# Reading a nanobody's interface with Hfq

The starting design is a 123-residue nanobody that lies along an exposed strand of Hfq, a bacterial RNA-binding protein.

Hfq: MAKGQSLQDPFLNALRRERIPVSIYLVNGIKLQGQIESFDQFVILLKNTVNQMVYKHAISTVVPARPVSHHSGDRPASDRPAEKSEE

Starting nanobody: QVQLVESGGGLVQAGGSLRLSCTASGRPFSPDETAWFRQAPGKERDRVSAIDLNDGDTWYHDSVKGRFTISRDNAKNTVYLQMNSLKPEDTAVYYCAALLEIDLGGYIFRFYWGQGTQVTVSS

Computed backbone of the complex, before any changes:
């Protein structure tokens, strides 16, 4: 069960733990920005000027503003639709 | 201004019960969902349960299924969390959150936090 499932949960946890700013792209083309405050199996809470909750099933990709630290082994199994980090 | 006020927290022995209330004010305020979150010392704020205020659909985190029940009284702008068979690991500050849909597709919600109520379960 591989890399995709595992990477989403540890990936999100690393982003939250390290307070890395993210861009979240939705399947309908909307872009959200902020820091991950919390997440679970179904939702992500995004801390920004208005504070937004977004359903994971609506997310196309999560793009960090900077690389996740070398502790990516903290990720449990996860689904990852796409990671579009340019760095 | 939207304000959420939680009540009903306290100290209880393991196996006991508590009922939390979350009352919304700041009209006109008509959230689409209310959720309960909790934050234990040294941990992140995690979602525990949620209720859709339009159709009554509910969600529970696996760690509380069968023990916690979320319910609503829309006439009073109040959501309840009945917590039964409490365990020491349920000890946390419990926060309600009001969720207001802000997009046409129902993908994005603005959320508002309450102030929190402490629940302590002693063994």

Numbering runs sequentially along each chain, with no antibody scheme. In the binder's CDR3 loop, the backbones of Tyr107, Phe109 and Phe111 hydrogen-bond to Hfq's Tyr55, Met53 and Asn51, respectively. Between them, Ile108 nestles among Hfq's Leu26, Ile30, Leu32 and Gln52. The framework contributes too: Glu44 and Arg47 form salt bridges with Hfq's Arg16 and Asp40.

All structures and binding changes here are computed, not measured. Each step makes one mutation in the baseline, the best design so far.

## Step 1: Leu99→Val

Q: Should Leu99→Val be considered a downgrade from the baseline?

A: Yes, a large predicted downgrade. The binder's Leu99, in CDR3, rests against Hfq's Met53, and with valine the model finds no reliable placement for the nanobody. Valine is also hydrophobic, but it is shorter and may fall short of the methionine.

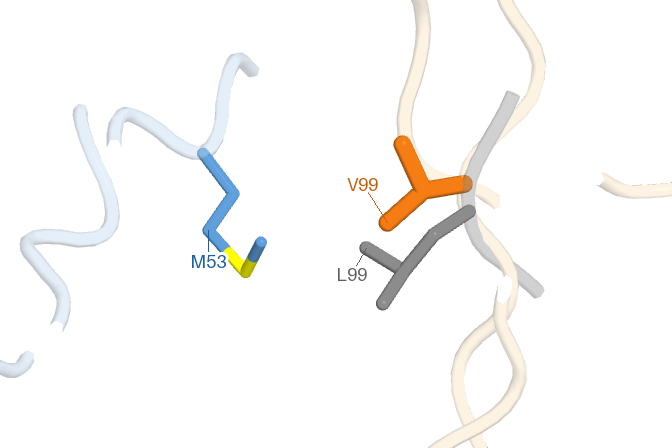
Leu99→Val overlaid on the earlier pose near Met53, with the old side chain gray, the new one orange and target residues blue. Here and below, any dashes link polar atoms that lie close in one sampled model; only those that persist from model to model count as bonds in the text.

## Step 2: Phe111→Ile

Q: Does Phe111→Ile compromise recognition of Hfq?

A: No, predicted recognition improves, and this becomes the baseline. Isoleucine keeps the backbone hydrogen bond to Hfq's Asn51 and the contacts with Asn51, Gln52 and Met53, though it loses Leu45 in this model. Elsewhere, the binder's Glu44 gains contact with Hfq's Ser38. A compact, branched side chain may settle more easily here than a ring.

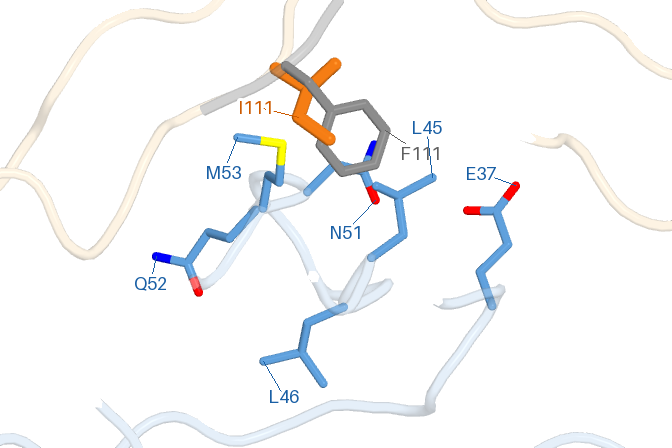
Phe111→Ile beside Hfq's Leu45, Asn51, Gln52 and Met53.

## Step 3: Phe109→Val

Q: Is Phe109→Val an upgrade for binding?

A: No, it is computed to be far worse. Valine retains the backbone bond to Hfq's Met53 and still touches Met53 and Tyr55. The binder's Tyr107 gains Hfq's Val27, while its Phe37 loses Leu45. These shifts hardly explain so large a drop, but valine probably covers less of the methionine and tyrosine than a broad ring does.

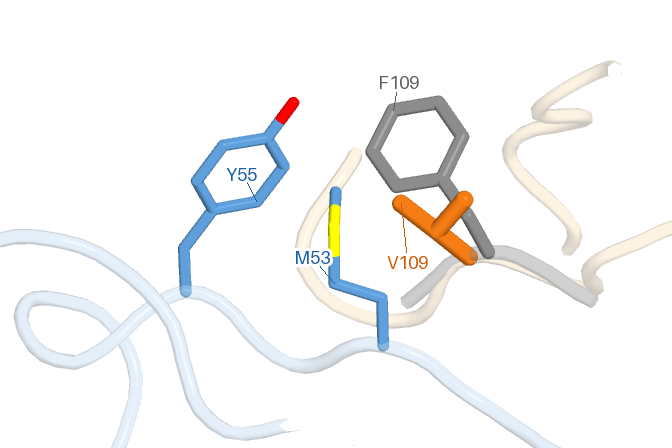
Phe109→Val beside Hfq's Met53 and Tyr55.

## Step 4: Ala50→His

Q: Does Ala50→His count as a downgrade?

A: No, it is predicted to be essentially a lateral move, so alanine stays. This CDR2 residue has no consistent contact with Hfq, and histidine only grazes the target's Tyr55. There seems to be room here, but little reward for filling it this way.

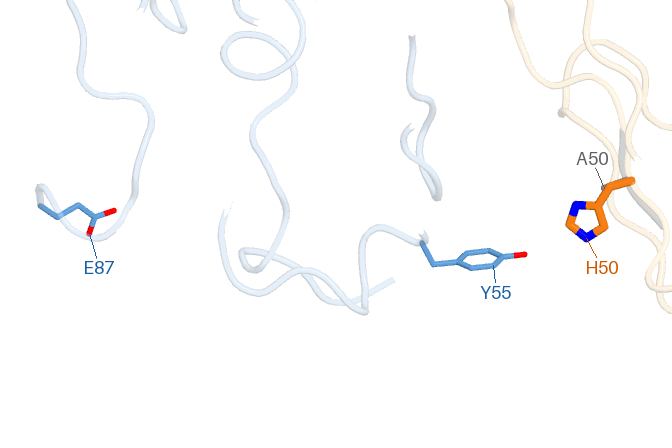
Ala50→His with Hfq's Tyr55 and Glu87.

## Step 5: Glu33→Tyr

Q: Does Glu33→Tyr compromise recognition?

A: Yes, modelled recognition suffers severely. In the baseline, Glu33 of the binder's CDR1 hydrogen-bonds to Hfq's Tyr55. The variant has no trustworthy bound structure, so we can only infer that a bulky ring substitutes poorly for a carboxylate suited to accepting that bond.

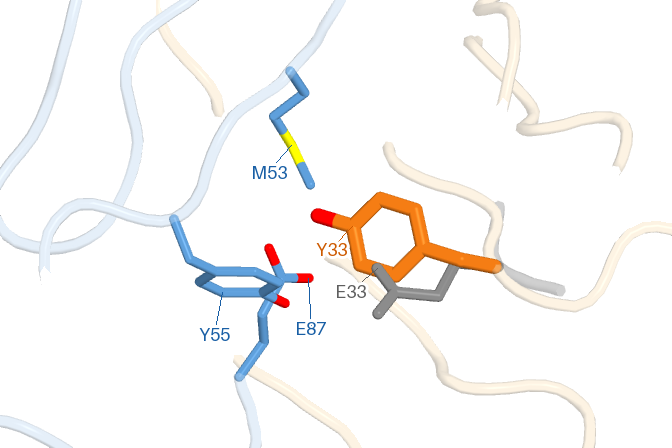
Glu33→Tyr overlaid on the earlier pose, with Hfq's Met53, Tyr55 and Glu87.

## Step 6: Ile111→Tyr

Q: Is Ile111→Tyr an upgrade over the baseline?

A: No, it is a steep predicted downgrade. Isoleucine fits against Hfq's Asn51, Gln52 and Met53, whereas tyrosine leaves the nanobody's position uncertain. Phenylalanine was already less favorable here, and the extra hydroxyl may crowd the site or be buried without a partner.

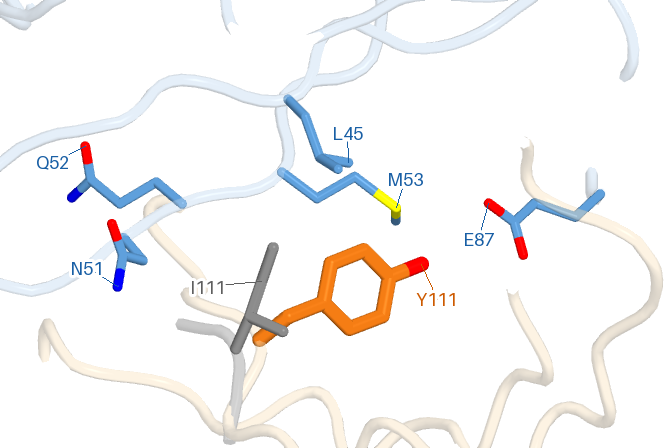
Ile111→Tyr overlaid on the earlier pose, with Hfq's Leu45, Asn51, Gln52 and Met53.

## Step 7: Gly105→Glu

Q: Should we regard Gly105→Glu as a downgrade?

A: No, it is a predicted upgrade and joins Ile111 in the baseline. Glycine at this CDR3 position makes no lasting contact, but glutamate reaches a loop of Hfq and hydrogen-bonds to Asn28. The binder's Tyr107 also gains contact with Hfq's Val27. A carboxylate complements the asparagine amide, and may help anchor this part of CDR3.

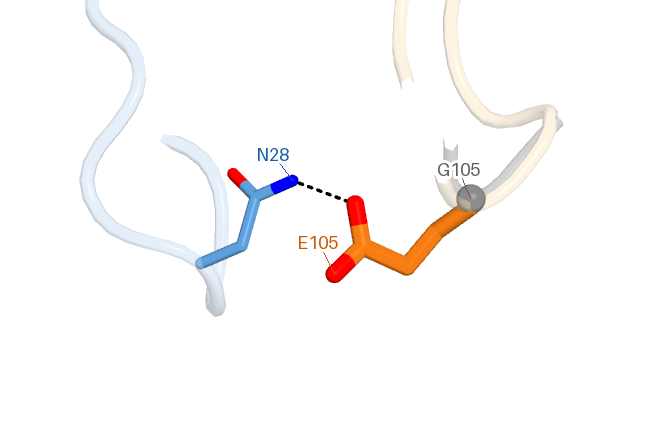
Gly105→Glu beside Hfq's Asn28.

## Step 8: Leu99→Asn

Q: Does Leu99→Asn impair recognition of the target?

A: Yes, predicted recognition falls sharply. Leucine leans on Hfq's Met53, and with asparagine no dependable complex emerges. Asparagine resembles leucine in shape but is polar. Taken with valine, this suggests that the position needs both reach and hydrophobicity.

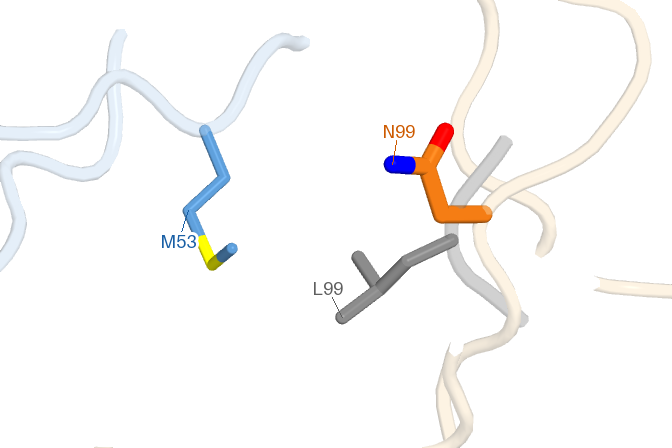
Leu99→Asn overlaid on the earlier pose near Hfq's Met53.

## Step 9: Tyr107→Met

Q: Is Tyr107→Met an upgrade?

A: No, it is a predicted downgrade. Tyrosine lies against Hfq's Val27, Asn28 and Ala58. Methionine keeps the backbone bond to Hfq's Tyr55 but trades Val27 for Leu26. A flexible chain may fill this spot less well than a flat, rigid ring.

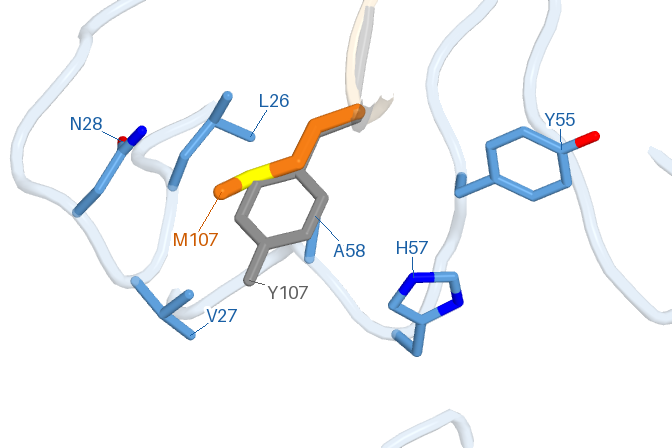
Tyr107→Met among Hfq's Leu26, Val27, Asn28, Tyr55 and Ala58.

## Step 10: Phe109→Val

Q: Is Phe109→Val a downgrade now that Glu105 is present?

A: Yes, again a large one in the model. The backbone bond and contact with Hfq's Met53 survive, but valine no longer reaches Tyr55. The binder's Leu99 also loses Met53, and its Ile111 loses Asn51, suggesting that the phenylalanine ring helps seat its neighbors.

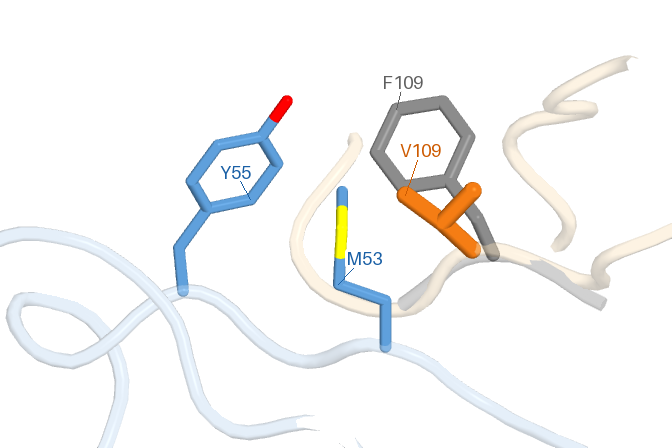
Phe109→Val in the Glu105 design, beside Hfq's Met53 and Tyr55.

## Step 11: Arg110→Leu

Q: Does Arg110→Leu compromise recognition?

A: No, predicted recognition is about the same, and arginine stays. Either side chain at this CDR3 position touches Hfq's Val50, so the charge appears dispensable. Meanwhile, the binder's Glu105 fits more closely against Hfq's Asn28, and Ile111 loses a Leu45 contact that it makes in the current baseline.

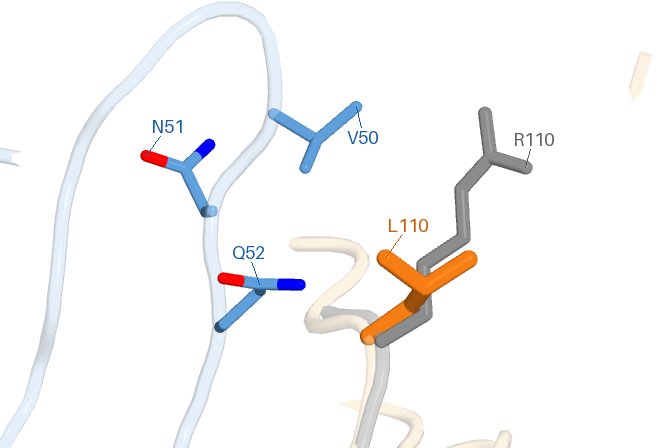
Arg110→Leu beside Hfq's Val50, Asn51 and Gln52.

## Step 12: Phe109→Arg

Q: Is Phe109→Arg an upgrade for binding?

A: No, it is expected to be much worse. Phenylalanine covers Hfq's Met53 and Tyr55, and with arginine the model cannot settle on a bound arrangement. Size alone seems insufficient, since arginine is long but brings a charge to a largely nonpolar patch.

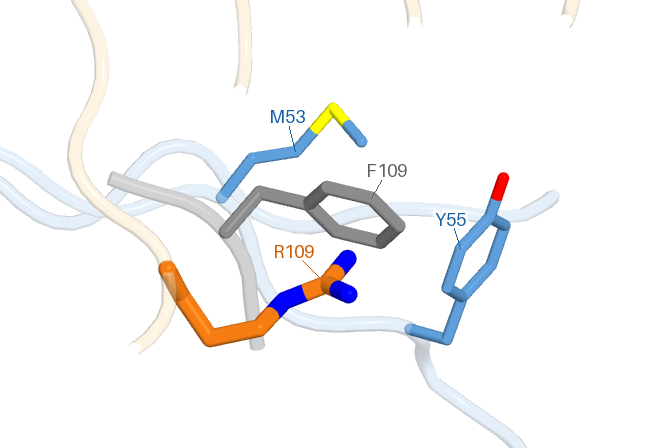
Phe109→Arg overlaid on the earlier pose, with Hfq's Met53 and Tyr55.

## Step 13: Tyr107→Gln

Q: Should Tyr107→Gln be counted as a downgrade?

A: Yes, a predicted downgrade. Glutamine keeps the backbone bond to Hfq's Tyr55, still touches Ala58 and adds a hydrogen bond to His57, but it gives up Val27 and Asn28. The new bond apparently does not repay the lost ring contacts.

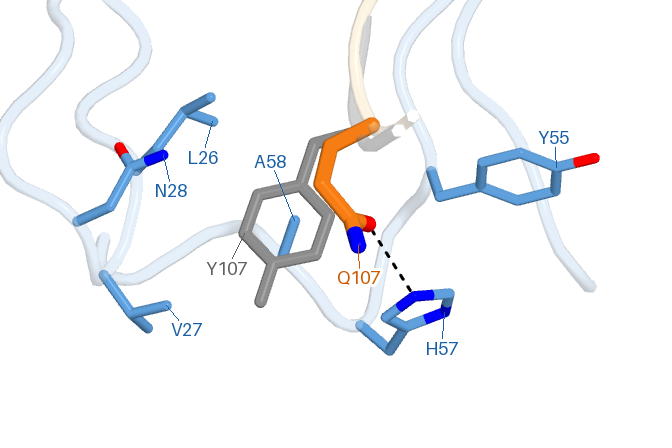
Tyr107→Gln among Hfq's Val27, Asn28, Tyr55, His57 and Ala58.

## Step 14: Ile102→Glu

Q: Does Ile102→Glu compromise recognition?

A: No, computed recognition improves, and Glu102 joins Ile111 and Glu105 in the baseline. Isoleucine at this CDR3 position now only brushes Hfq's Gln52, whereas glutamate hydrogen-bonds to it. A marginal nonpolar contact becomes a matched polar one, which probably accounts for the gain.

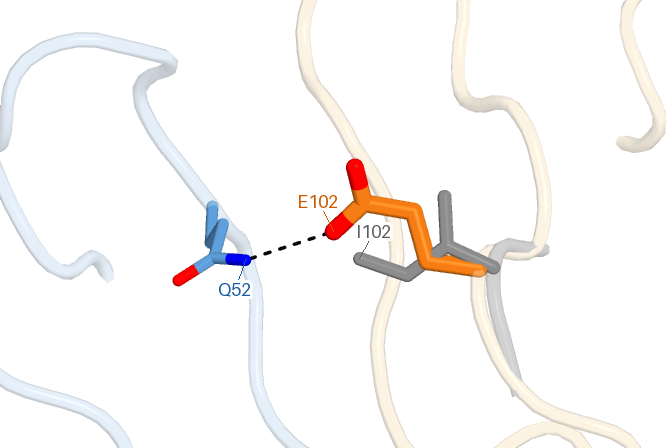
Ile102→Glu beside Hfq's Gln52.

## Step 15: Tyr107→Phe

Q: Is Tyr107→Phe an upgrade over the baseline?

A: No, it is a sideways move in the prediction, so tyrosine stays. Phenylalanine preserves the contacts with Hfq's Val27, Asn28 and Ala58, along with the backbone bond to Tyr55. Set beside methionine and glutamine, this suggests that the ring matters and the hydroxyl adds little.

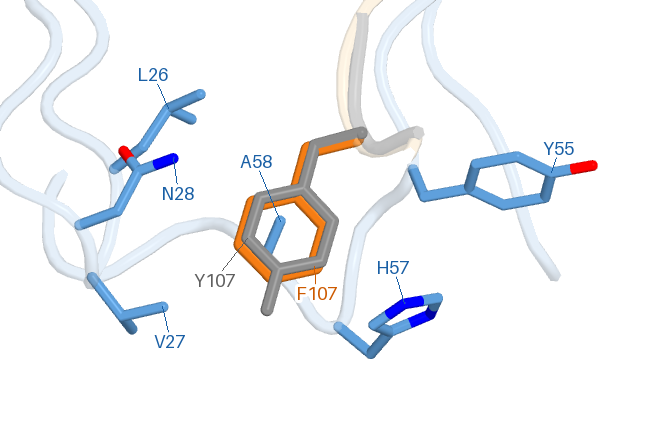
Tyr107→Phe among Hfq's Val27, Asn28, Tyr55 and Ala58.

## Step 16: Glu102→Arg

Q: Should Glu102→Arg be considered a downgrade?

A: Yes, a large predicted one. The hydrogen bond to Hfq's Gln52 disappears, and arginine finds no stable partner on the target. Its side chain cannot accept a hydrogen bond as glutamate's does, and its length or reversed charge may add to the cost.

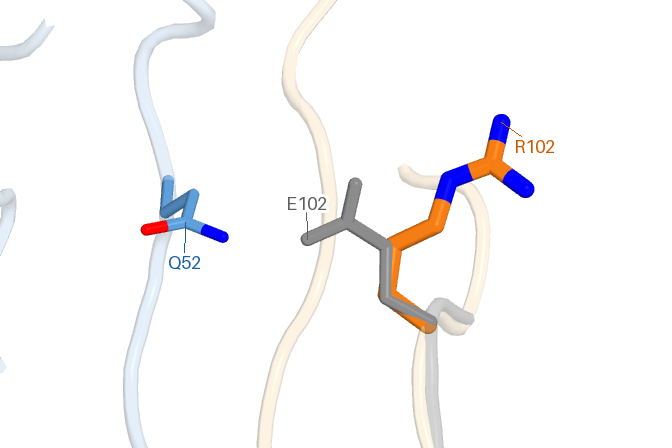
Glu102→Arg beside Hfq's Gln52.

## Step 17: Phe109→Gly

Q: Does Phe109→Gly compromise recognition?

A: Yes, predicted recognition drops steeply, and no convincing complex remains. Glycine removes the ring that covers Hfq's Met53 and Tyr55. It may also loosen the stretch of binder backbone that bonds to Met53.

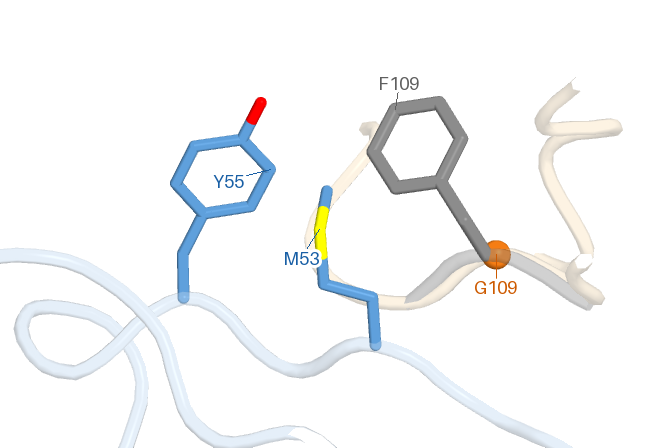
Phe109→Gly overlaid on the earlier pose, with Hfq's Met53 and Tyr55.

## The resulting design

The best design carries Ile102→Glu + Gly105→Glu + Phe111→Ile. It is predicted to bind far better than the start, and its interface is modelled with confidence.

Final nanobody: QVQLVESGGGLVQAGGSLRLSCTASGRPFSPDETAWFRQAPGKERDRVSAIDLNDGDTWYHDSVKGRFTISRDNAKNTVYLQMNSLKPEDTAVYYCAALLEEDLEGYIFRIYWGQGTQVTVSS

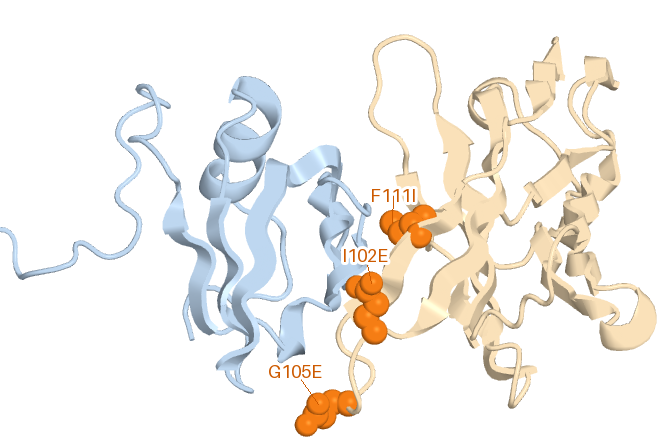
The whole final complex, with Hfq pale blue, the nanobody pale orange and the changed side chains as orange spheres.

## What Hfq wants from a binder

The predictions favor a CDR3 whose backbone pairs with Hfq from Asn51 to Tyr55, supported by well-fitted hydrophobic side chains. Around the target's Met53, that means leucine at binder position 99, phenylalanine at 109 and a compact isoleucine at 111. Position 107 prefers an aromatic ring against Hfq's Val27, Asn28 and Ala58.

Around this core, the predictions favor glutamates at binder positions 33, 102 and 105, hydrogen-bonding to Hfq's Tyr55, Gln52 and Asn28, respectively. Positions 50 and 110 tolerate the replacements tried. The binder's Ile108, Trp59 and framework contacts persist, but their importance is untested.

The predictions argue against shortening or adding polarity to 99 or 109, removing the ring at 107, placing tyrosine at 33 or 111, and putting arginine at 102.